Target, dTDP-3-amino-3,6-dideoxy-alpha-D-galactopyranose 3-N-acetyltransferase: MNYLCISEDVQLGKDVRLAKFINLYGCAIGDNTKIGAFVEVQKNAVIGRNCKISSHTFICEGVTIEDDVFIGHGVTFVNDTYPRATAADGKLQTEADWKVEPTLIKKGASIGSGATILANVTIGERAIVGAGSVVTRDVLPDTIVAGNPAKIIRKVETEKK

Starting minibinder: SDEEMAIFILYEILRGELTRLDDLEYFLEAAMEFAKDKPKLYEMIERVREELVKYWENDPEKVKEIQRKYLEELKKYAEENGFEELWRELKNR

Modelled complex:
């Protein structure tokens, strides 16, 4: 039984592992990346190599995820800072009314389960976002943040290898 | 330590990767909080705030000049206060 919704325009790298109940369209996913169950990846999203995208995570249009990134369960990316149901003329917004605001998750970052990442933020290399956090602004590289709104906790320790 | 965090945050501000003014002000405030018990470092961060906020959105070449100036000052502070190893780690990333 095949519970995958993968559009023709999806680019999958080598050895990509997909769980069931996944919705992919218009996106690119790099080599060796694993996608958990109940993940949606929208058009123009890009996921690099060697990533793990855990189950129930929503990756919206405008999100770029670099190599070696870990995304926990149930992470939500938001791509519009000021969402409204209707345009200035009072009608329901269409895709043409909607402005995508980019978000970048840099190499080696880790995002804890249940985090929400707002639009137009960069999460720096090797940064760690604590579980359940709401990230409202850029996260410095090698930094641990947590909370709602997320705040700097400390520098990531160590050169273990 | 809190002092290491202040040096770290200020270094990130000064190396030129931030783009938004409200991020700049947030990280300056965070650095000042970490430096609250270190008067020389606190005063340096205050001077950085005054100079950078003034030009941030209007004069990118002046911003770069200010950043270079204070990177040298921060380097000297780190060397004089026992943070040479931290400084080398930051430069080598």
């Amino acid at each position: 039984m095949n519970y995958l919704c993968i559009s023709e325009d999806v680019q999958l790298g080598k050895d990509v592992r997909l769980a069931k109940f996944i919705n992919l369209y218009g996106c690119a996913i790099g080599d060796n990346t694993k996608i958990g169950a109940f993940v949606e990846v929208q058009k123009n999203a890009v996921i690099g190599r060697n990533c793990k995208i855990s189950s129930h995570t929503f990756i919206c249009e405008g999100v770029t995820i670099e190599d070696d990134v870990f995304i926990g369960h149930g992470v939500t990316f938001v791509n519009d800072t000021y969402p409204r149901a209707t345009a200035a003329d009072g009608k329901l917004q269409t895709e043409a009314d909607w402005k995508v605001e980019p978000t970048l998750i840099k190499k080696g970052a880790s995002i804890g389960s249940g985090a929400t990442i707002l639009a137009n933020v960069t999460i720096g290399e090797r940064a760690i976002v604590g579980a359940g956090s709401v990230v409202t602004r850029d996260v410095l590289p090698d930094t641990i943040v947590a909370g709602n709104p997320a705040k700097i906790i400390r520098k990531v320790e160590t050169e273990k290898k | 330590s809190d002092e290491e965090m202040a040096i770290f945050i200020l270094y990130e501000i000064l190396r030129g990767e931030l783009t938004r003014l409200d991020d700049l002000e947030y990280f300056l405030e965070a650095a000042m909080e970490f430096a609250k018990d270190k008067p020389k470092l606190y005063e340096m961060i205050e001077r950085v705030r005054e100079e950078l906020v003034k030009y941030w959105e209007n004069d990118p070449e002046k911003v770069k000049e200010i950043q270079r100036k204070y990177l040298e000052e921060l380097k000297k502070y780190a060397e004089e206060n026992g943070f040479e190893e931290l400084w080398r780690e930051l430069k080598n990333r």

All structures and binding outcomes described here were computed, and none was measured.

## Mutant 1: M5→Q/Y26→Q

The starting design served as the first template. Its M5, in helix 1, lay against target R154 and K155, and its Y26, in helix 2, rested on target R137. With both changed to glutamine, the mutant ranked far lower and was dropped. It could not be placed reliably on the target, so its contacts were unknown. Lost hydrophobic packing was a plausible cause, though neither mutation was tested alone.

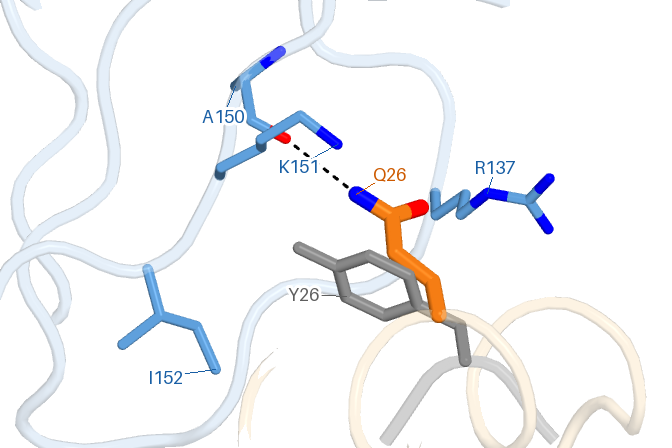
Y26→Q, with the old side chain in gray, the new one in orange and target R137, A150, K151 and I152 in blue. Throughout, dashed lines are the polar contacts of just the one model drawn; the text goes by what most predictions agree on, which may be fewer bonds.

## Mutant 2: D23→Y/F27→Y

Two helix 2 residues became tyrosine. D23 had formed a salt bridge with target R137 while pressing against the like-charged D138, and F27 had covered target L140 and I152. Predicted affinity was lower, and the template stayed unchanged. No dependable pose emerged to explain the result or divide it between the mutations.

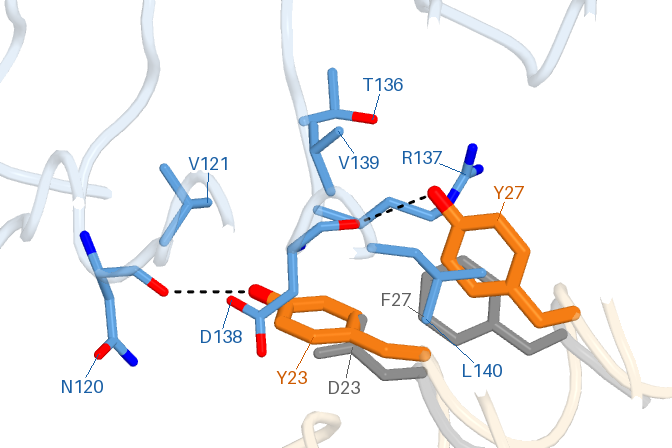
D23→Y/F27→Y beside target T136, R137, D138, V139 and L140.

## Mutant 3: D23→S

Binder D23, which touched both R137 and D138 of the target, was changed alone to serine. The modelled interface improved greatly, and this mutant became the template.

S23 hydrogen-bonded to the backbone and side chain of target D138. Binder R20 and Y26 gained hydrogen bonds to the target backbone at T136 and I152, respectively, while the backbone of binder D22 lost its bond to target R137. Replacing charge repulsion with a small hydrogen-bond donor probably let helix 2 seat better, outweighing the lost salt bridge.

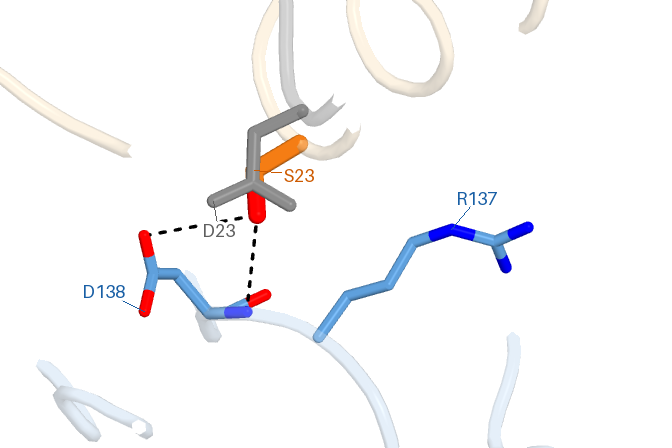
D23→S with target R137 and D138.

## Mutant 4: E12→G

Glycine replaced E12, a helix 1 residue that leaned on target L140 and P141. The predicted effect was positive, and the mutation was carried forward. G12 only grazed L140, but the following binder loop engaged further: E17 met target P141, the T19 backbone bonded to target D138, and R20 settled against target N120. Removing a charged side chain from a nonpolar patch may have allowed the loop to approach.

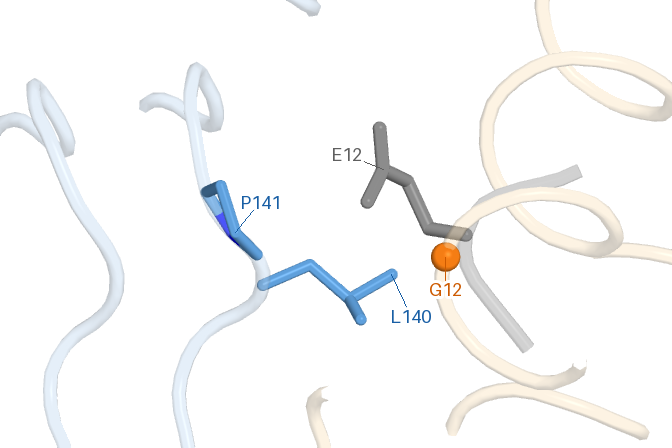
E12→G opposite target L140 and P141.

## Mutant 5: M5→E/F27→Y

In the template, M5 contacted target I152, R154 and K155, and F27 sat on target V139, L140 and I152. The mutant with glutamate and tyrosine in their places outperformed it in silico and became the new template.

E5 stayed against R154 and formed both a salt bridge with K155 and a hydrogen bond to its backbone, despite lying near the target's acidic E157. Y27 remained on L140 and bonded to the backbone of target D138. Both residues seemed to add polar anchoring while keeping some packing, but their contributions could not be separated. The presence of F27→Y here suggested that D23→Y had been the liability in mutant 2, although the backgrounds differed.

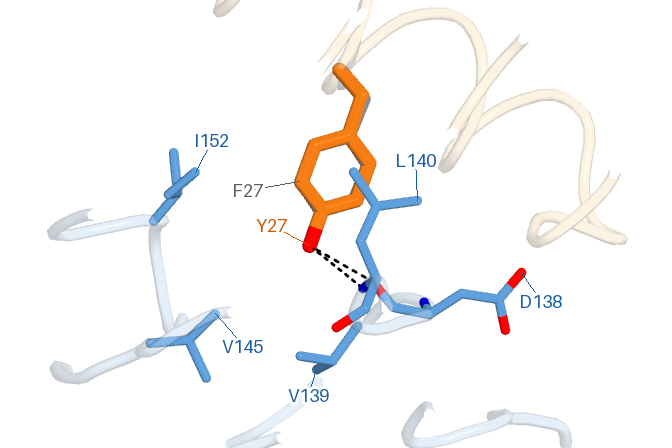
F27→Y among target D138, V139, L140, V145 and I152.

## Mutant 6: Y26→W

Binder Y26 lay against target R137, K151 and I152 and hydrogen-bonded to the I152 backbone. With tryptophan there, predicted affinity was much lower, so tyrosine was retained. W26 kept those neighbours and added target A150, but lost the hydrogen bond. Binder E5, I9 and T19 also lost interactions. The larger ring probably could not replace the tyrosine hydroxyl and disturbed the wider fit.

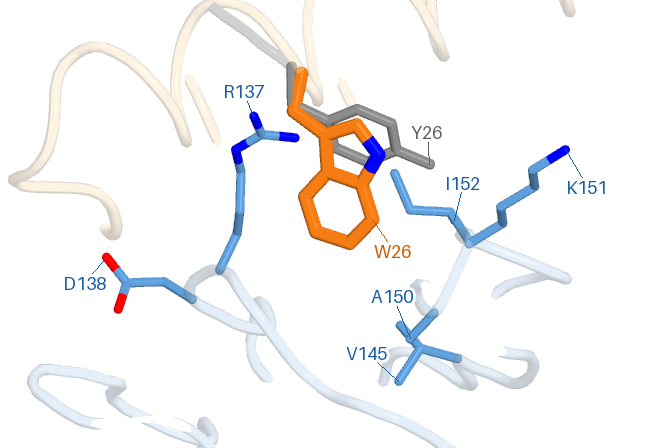
Y26→W with target R137, A150, K151 and I152.

## Mutant 7: R15→Q

R15, in helix 1, stood near the like-charged target R126. Changing it to glutamine left the ranking about level, and the template was kept. Q15 made no lasting target contact, and the salt bridge from binder E5 to target K155 disappeared. Either the repulsion had mattered little, or its relief was offset by that loss.

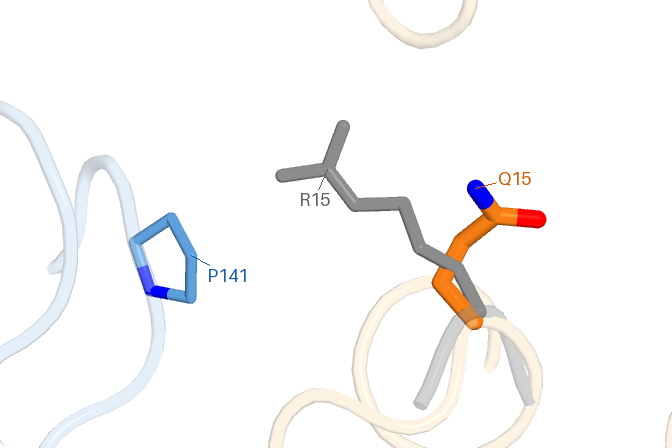
R15→Q near target P141.

## Mutant 8: E17→D

The binder's loop residue E17, which rested on target P141, was shortened to aspartate. The predicted effect was neutral, and the mutation was not adopted. D17 still reached P141, and binder T19 gained a hydrogen bond to target D138. Either acidic side chain appeared long enough for this contact.

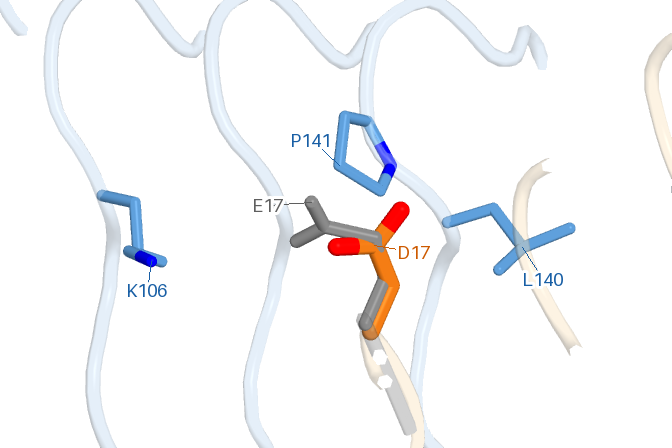
E17→D with target K106, L140 and P141.

## Mutant 9: D22→F

Phenylalanine replaced D22, a helix 2 residue that only brushed target R137. The modelled interface deteriorated sharply, and D22 stayed. F22 lay against R137, but the binder shifted on the target and the backbone of its R20 lost a hydrogen bond to target D138. The ring may have gained its contact by pulling the neighbouring loop out of position. Removing a negative charge near R137 could also have contributed.

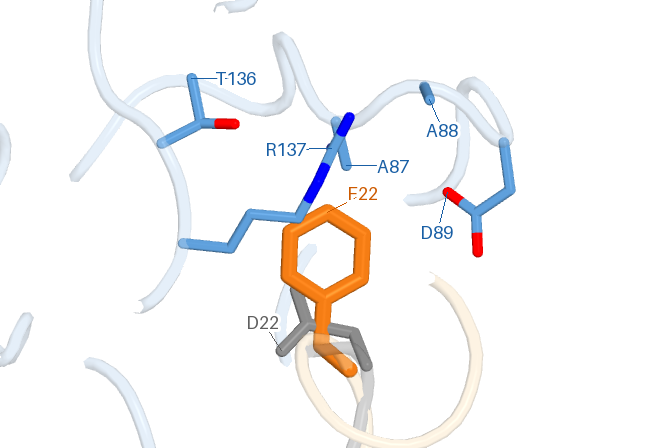
D22→F, with the old binder overlaid on the new pose, beside target A87, A88, D89, T136 and R137.

## Mutant 10: R20→N

R20, in the binder loop, hydrogen-bonded to the target backbone at N120 and T136 and used its own backbone to bond to target D138. With asparagine in its place, predicted affinity was essentially unchanged, and the template was retained.

N20 made only glancing contact with N120 and D138, and binder S23 lost its bond to the D138 side chain. Binder T19, however, gained packing and a hydrogen bond there. T19 may have compensated, or the arginine's bonds may have been worth less than they appeared.

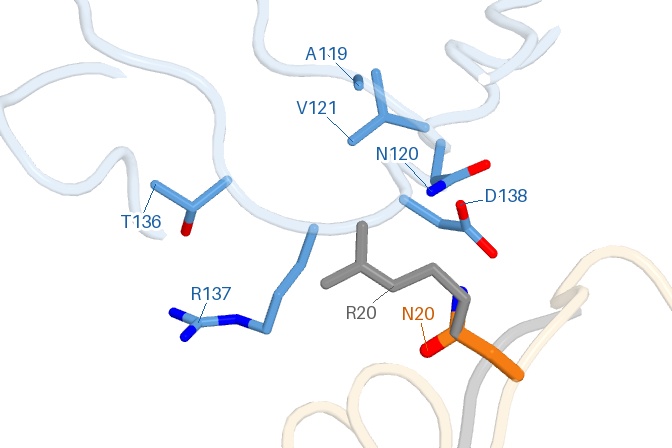
R20→N facing target N120, T136, R137 and D138.

## Mutant 11: E85→W/R93→W

Tryptophan replaced both E85, in helix 5 with no persistent target contact, and the binder's terminal R93, which formed a salt bridge with target D142. The mutant underperformed by a wide margin in silico and was set aside. W93 touched target D142 and T158, W85 stayed off the interface, and binder E5 lost its salt bridge to target K155. Lost charge pairing was a likely cause, though an indirect effect of W85 could not be excluded.

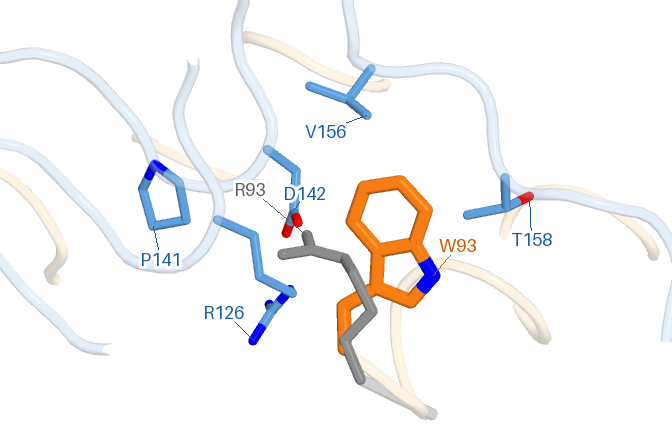
R93→W with target R126, D142 and T158.

## Mutant 12: E5→W/Y27→Q

Binder E5 had paired with target K155 and leaned on R154, while binder Y27 had covered target L140 and bonded to the D138 backbone. Changing them to tryptophan and glutamine had a strongly negative predicted effect, and neither was kept. The pose was too uncertain to assign contacts. The mutations removed a complementary charge and an aromatic ring together, and either loss might have mattered.

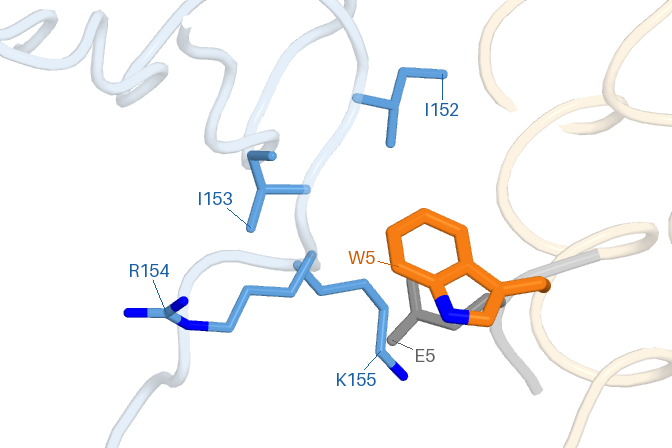
E5→W alongside target I152, I153, R154 and K155.

## Mutant 13: E89→H

Histidine replaced E89, a helix 5 residue that scarcely reached target T158. The mutant ranked about the same as the template, which remained in place. H89 was just as marginally in touch with T158, suggesting that this position lay too far out to matter much.

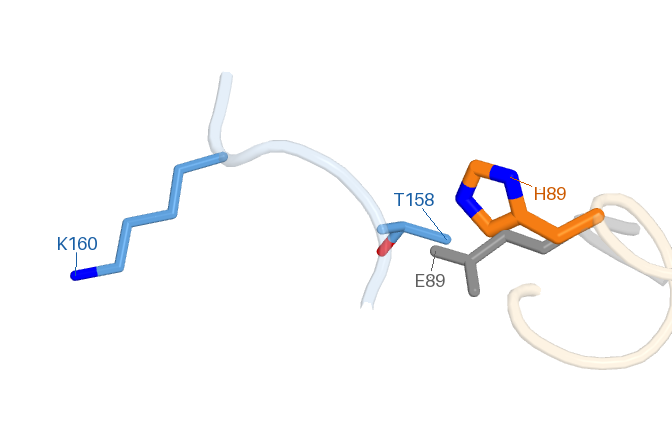
E89→H near target T158 and K160.

## Mutant 14: R20→K/M44→L

Binder R20, bonded to target N120, T136 and D138, became lysine, and M44, in helix 3 with no stable target contact, became leucine. The pair ranked lower and was dropped. K20 kept only the bond to the N120 backbone, and L44 did not engage the target. Since asparagine had given up the arginine's bonds without a penalty, their loss did not readily explain this result. Lysine itself, or an effect of L44 within the binder, might have been responsible.

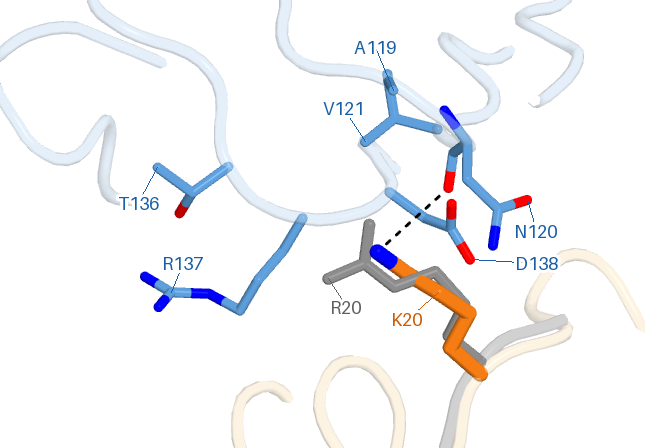
R20→K with target N120, T136, R137 and D138.

## Mutant 15: D22→W/R93→N

In the template, D22 skimmed target R137 and R93 paired with target D142. With tryptophan and asparagine at these positions, predicted affinity was far lower, and the template stood.

W22 rested on R137, N93 lost the salt bridge, and binder R20 lost its bonds to the target backbone at N120 and T136. The result echoed both the aromatic residue in mutant 9 and the removal of R93 in mutant 11, so either mutation could have contributed.

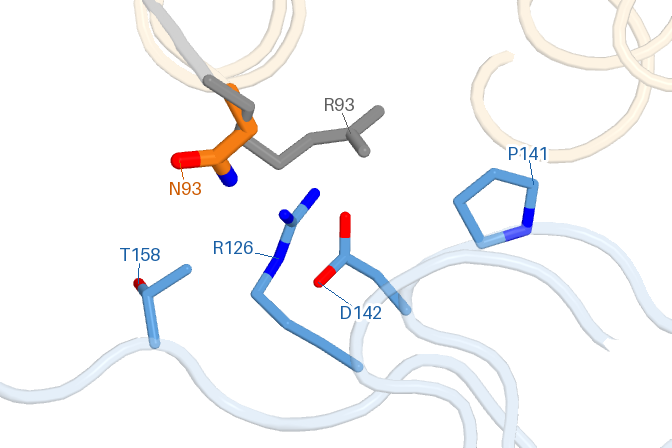
R93→N beside target R126, P141, D142 and T158.

## Mutant 16: L18→P/Y27→I

The binder's loop residue L18 and helix 2 residue Y27 both touched target L140, and Y27 also bonded to the target D138 backbone. The modelled interface deteriorated when they became proline and isoleucine, and neither was carried forward.

P18 contacted D138 instead of L140. I27 lay on target L140 and I152 but had no hydroxyl to offer D138, and the bond from binder Y26 moved along the target backbone from I152 to A150. The missing hydroxyl, a loop reshaped by proline, or both may have altered the fit.

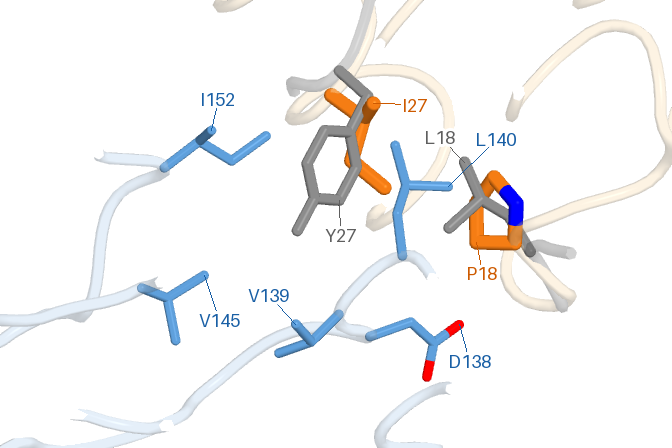
L18→P/Y27→I with target D138, V139, L140, V145 and I152.

## Mutant 17: E5→D/Y27→L

Binder E5, which reached target R154 and K155, was shortened to aspartate, and Y27, which spanned target D138 and L140, became leucine. This mutant ranked far below the template and was not kept.

D5 hardly reached R154 or K155. L27 contacted target L140 and I152 without bonding to D138, and the backbones of binder T19 and R20 lost their D138 bonds too. Preserving charge and hydrophobicity was apparently insufficient without the glutamate's reach, the tyrosine's hydroxyl, or both.

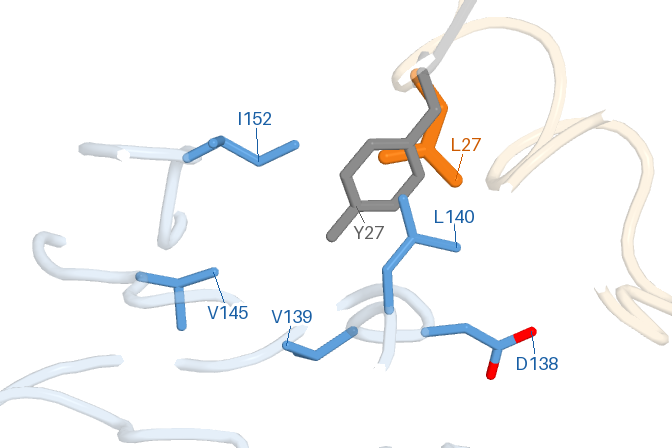
Y27→L among target D138, V139, L140, V145 and I152.

## The final design

The best design overall was mutant 5, which carried M5→E/E12→G/D23→S/F27→Y relative to the start. It ranked far higher than the starting design, and its interface was predicted with confidence.

Final sequence: SDEEEAIFILYGILRGELTRLDSLEYYLEAAMEFAKDKPKLYEMIERVREELVKYWENDPEKVKEIQRKYLEELKKYAEENGFEELWRELKNR

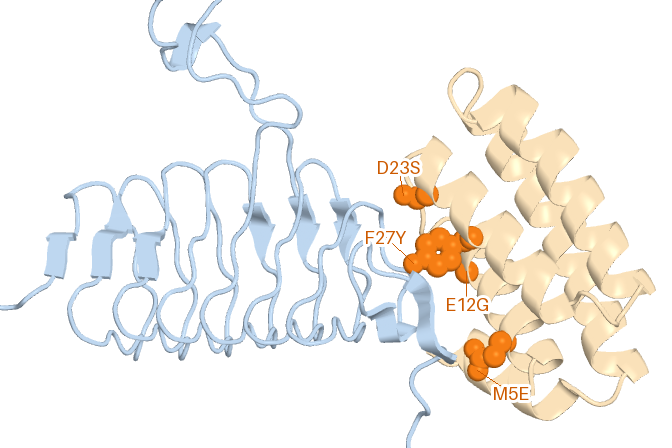
The final complex, with the target in pale blue, the binder in pale orange and the side chains that differ from the start as orange spheres.

## What the target wanted from a binder

The predictions favored a binder that hydrogen-bonded to the target backbone at D138, I152 and K155 while covering the nonpolar patch around L140 and I152. Single mutations gave the clearest evidence: a small, neutral serine over aspartate at binder position 23, glycine over glutamate at 12, and tyrosine over tryptophan at 26. A long acidic side chain at 5 and tyrosine at 27 were also favored, though neither was tested alone. Binder F8, I9 and L18 supplied further packing, and R93 paired with target D142, but their individual importance was not established.

The predictions tolerated glutamine at binder position 15, aspartate at 17, asparagine at 20 and histidine at 89. They disfavored an acid pressed against target D138 and an aromatic ring at binder position 22, as well as every double mutant that removed E5, Y27 or R93. Larger side chains sometimes added packing yet ranked much lower, so preserving the fit along the target backbone appeared to matter more than covering extra surface.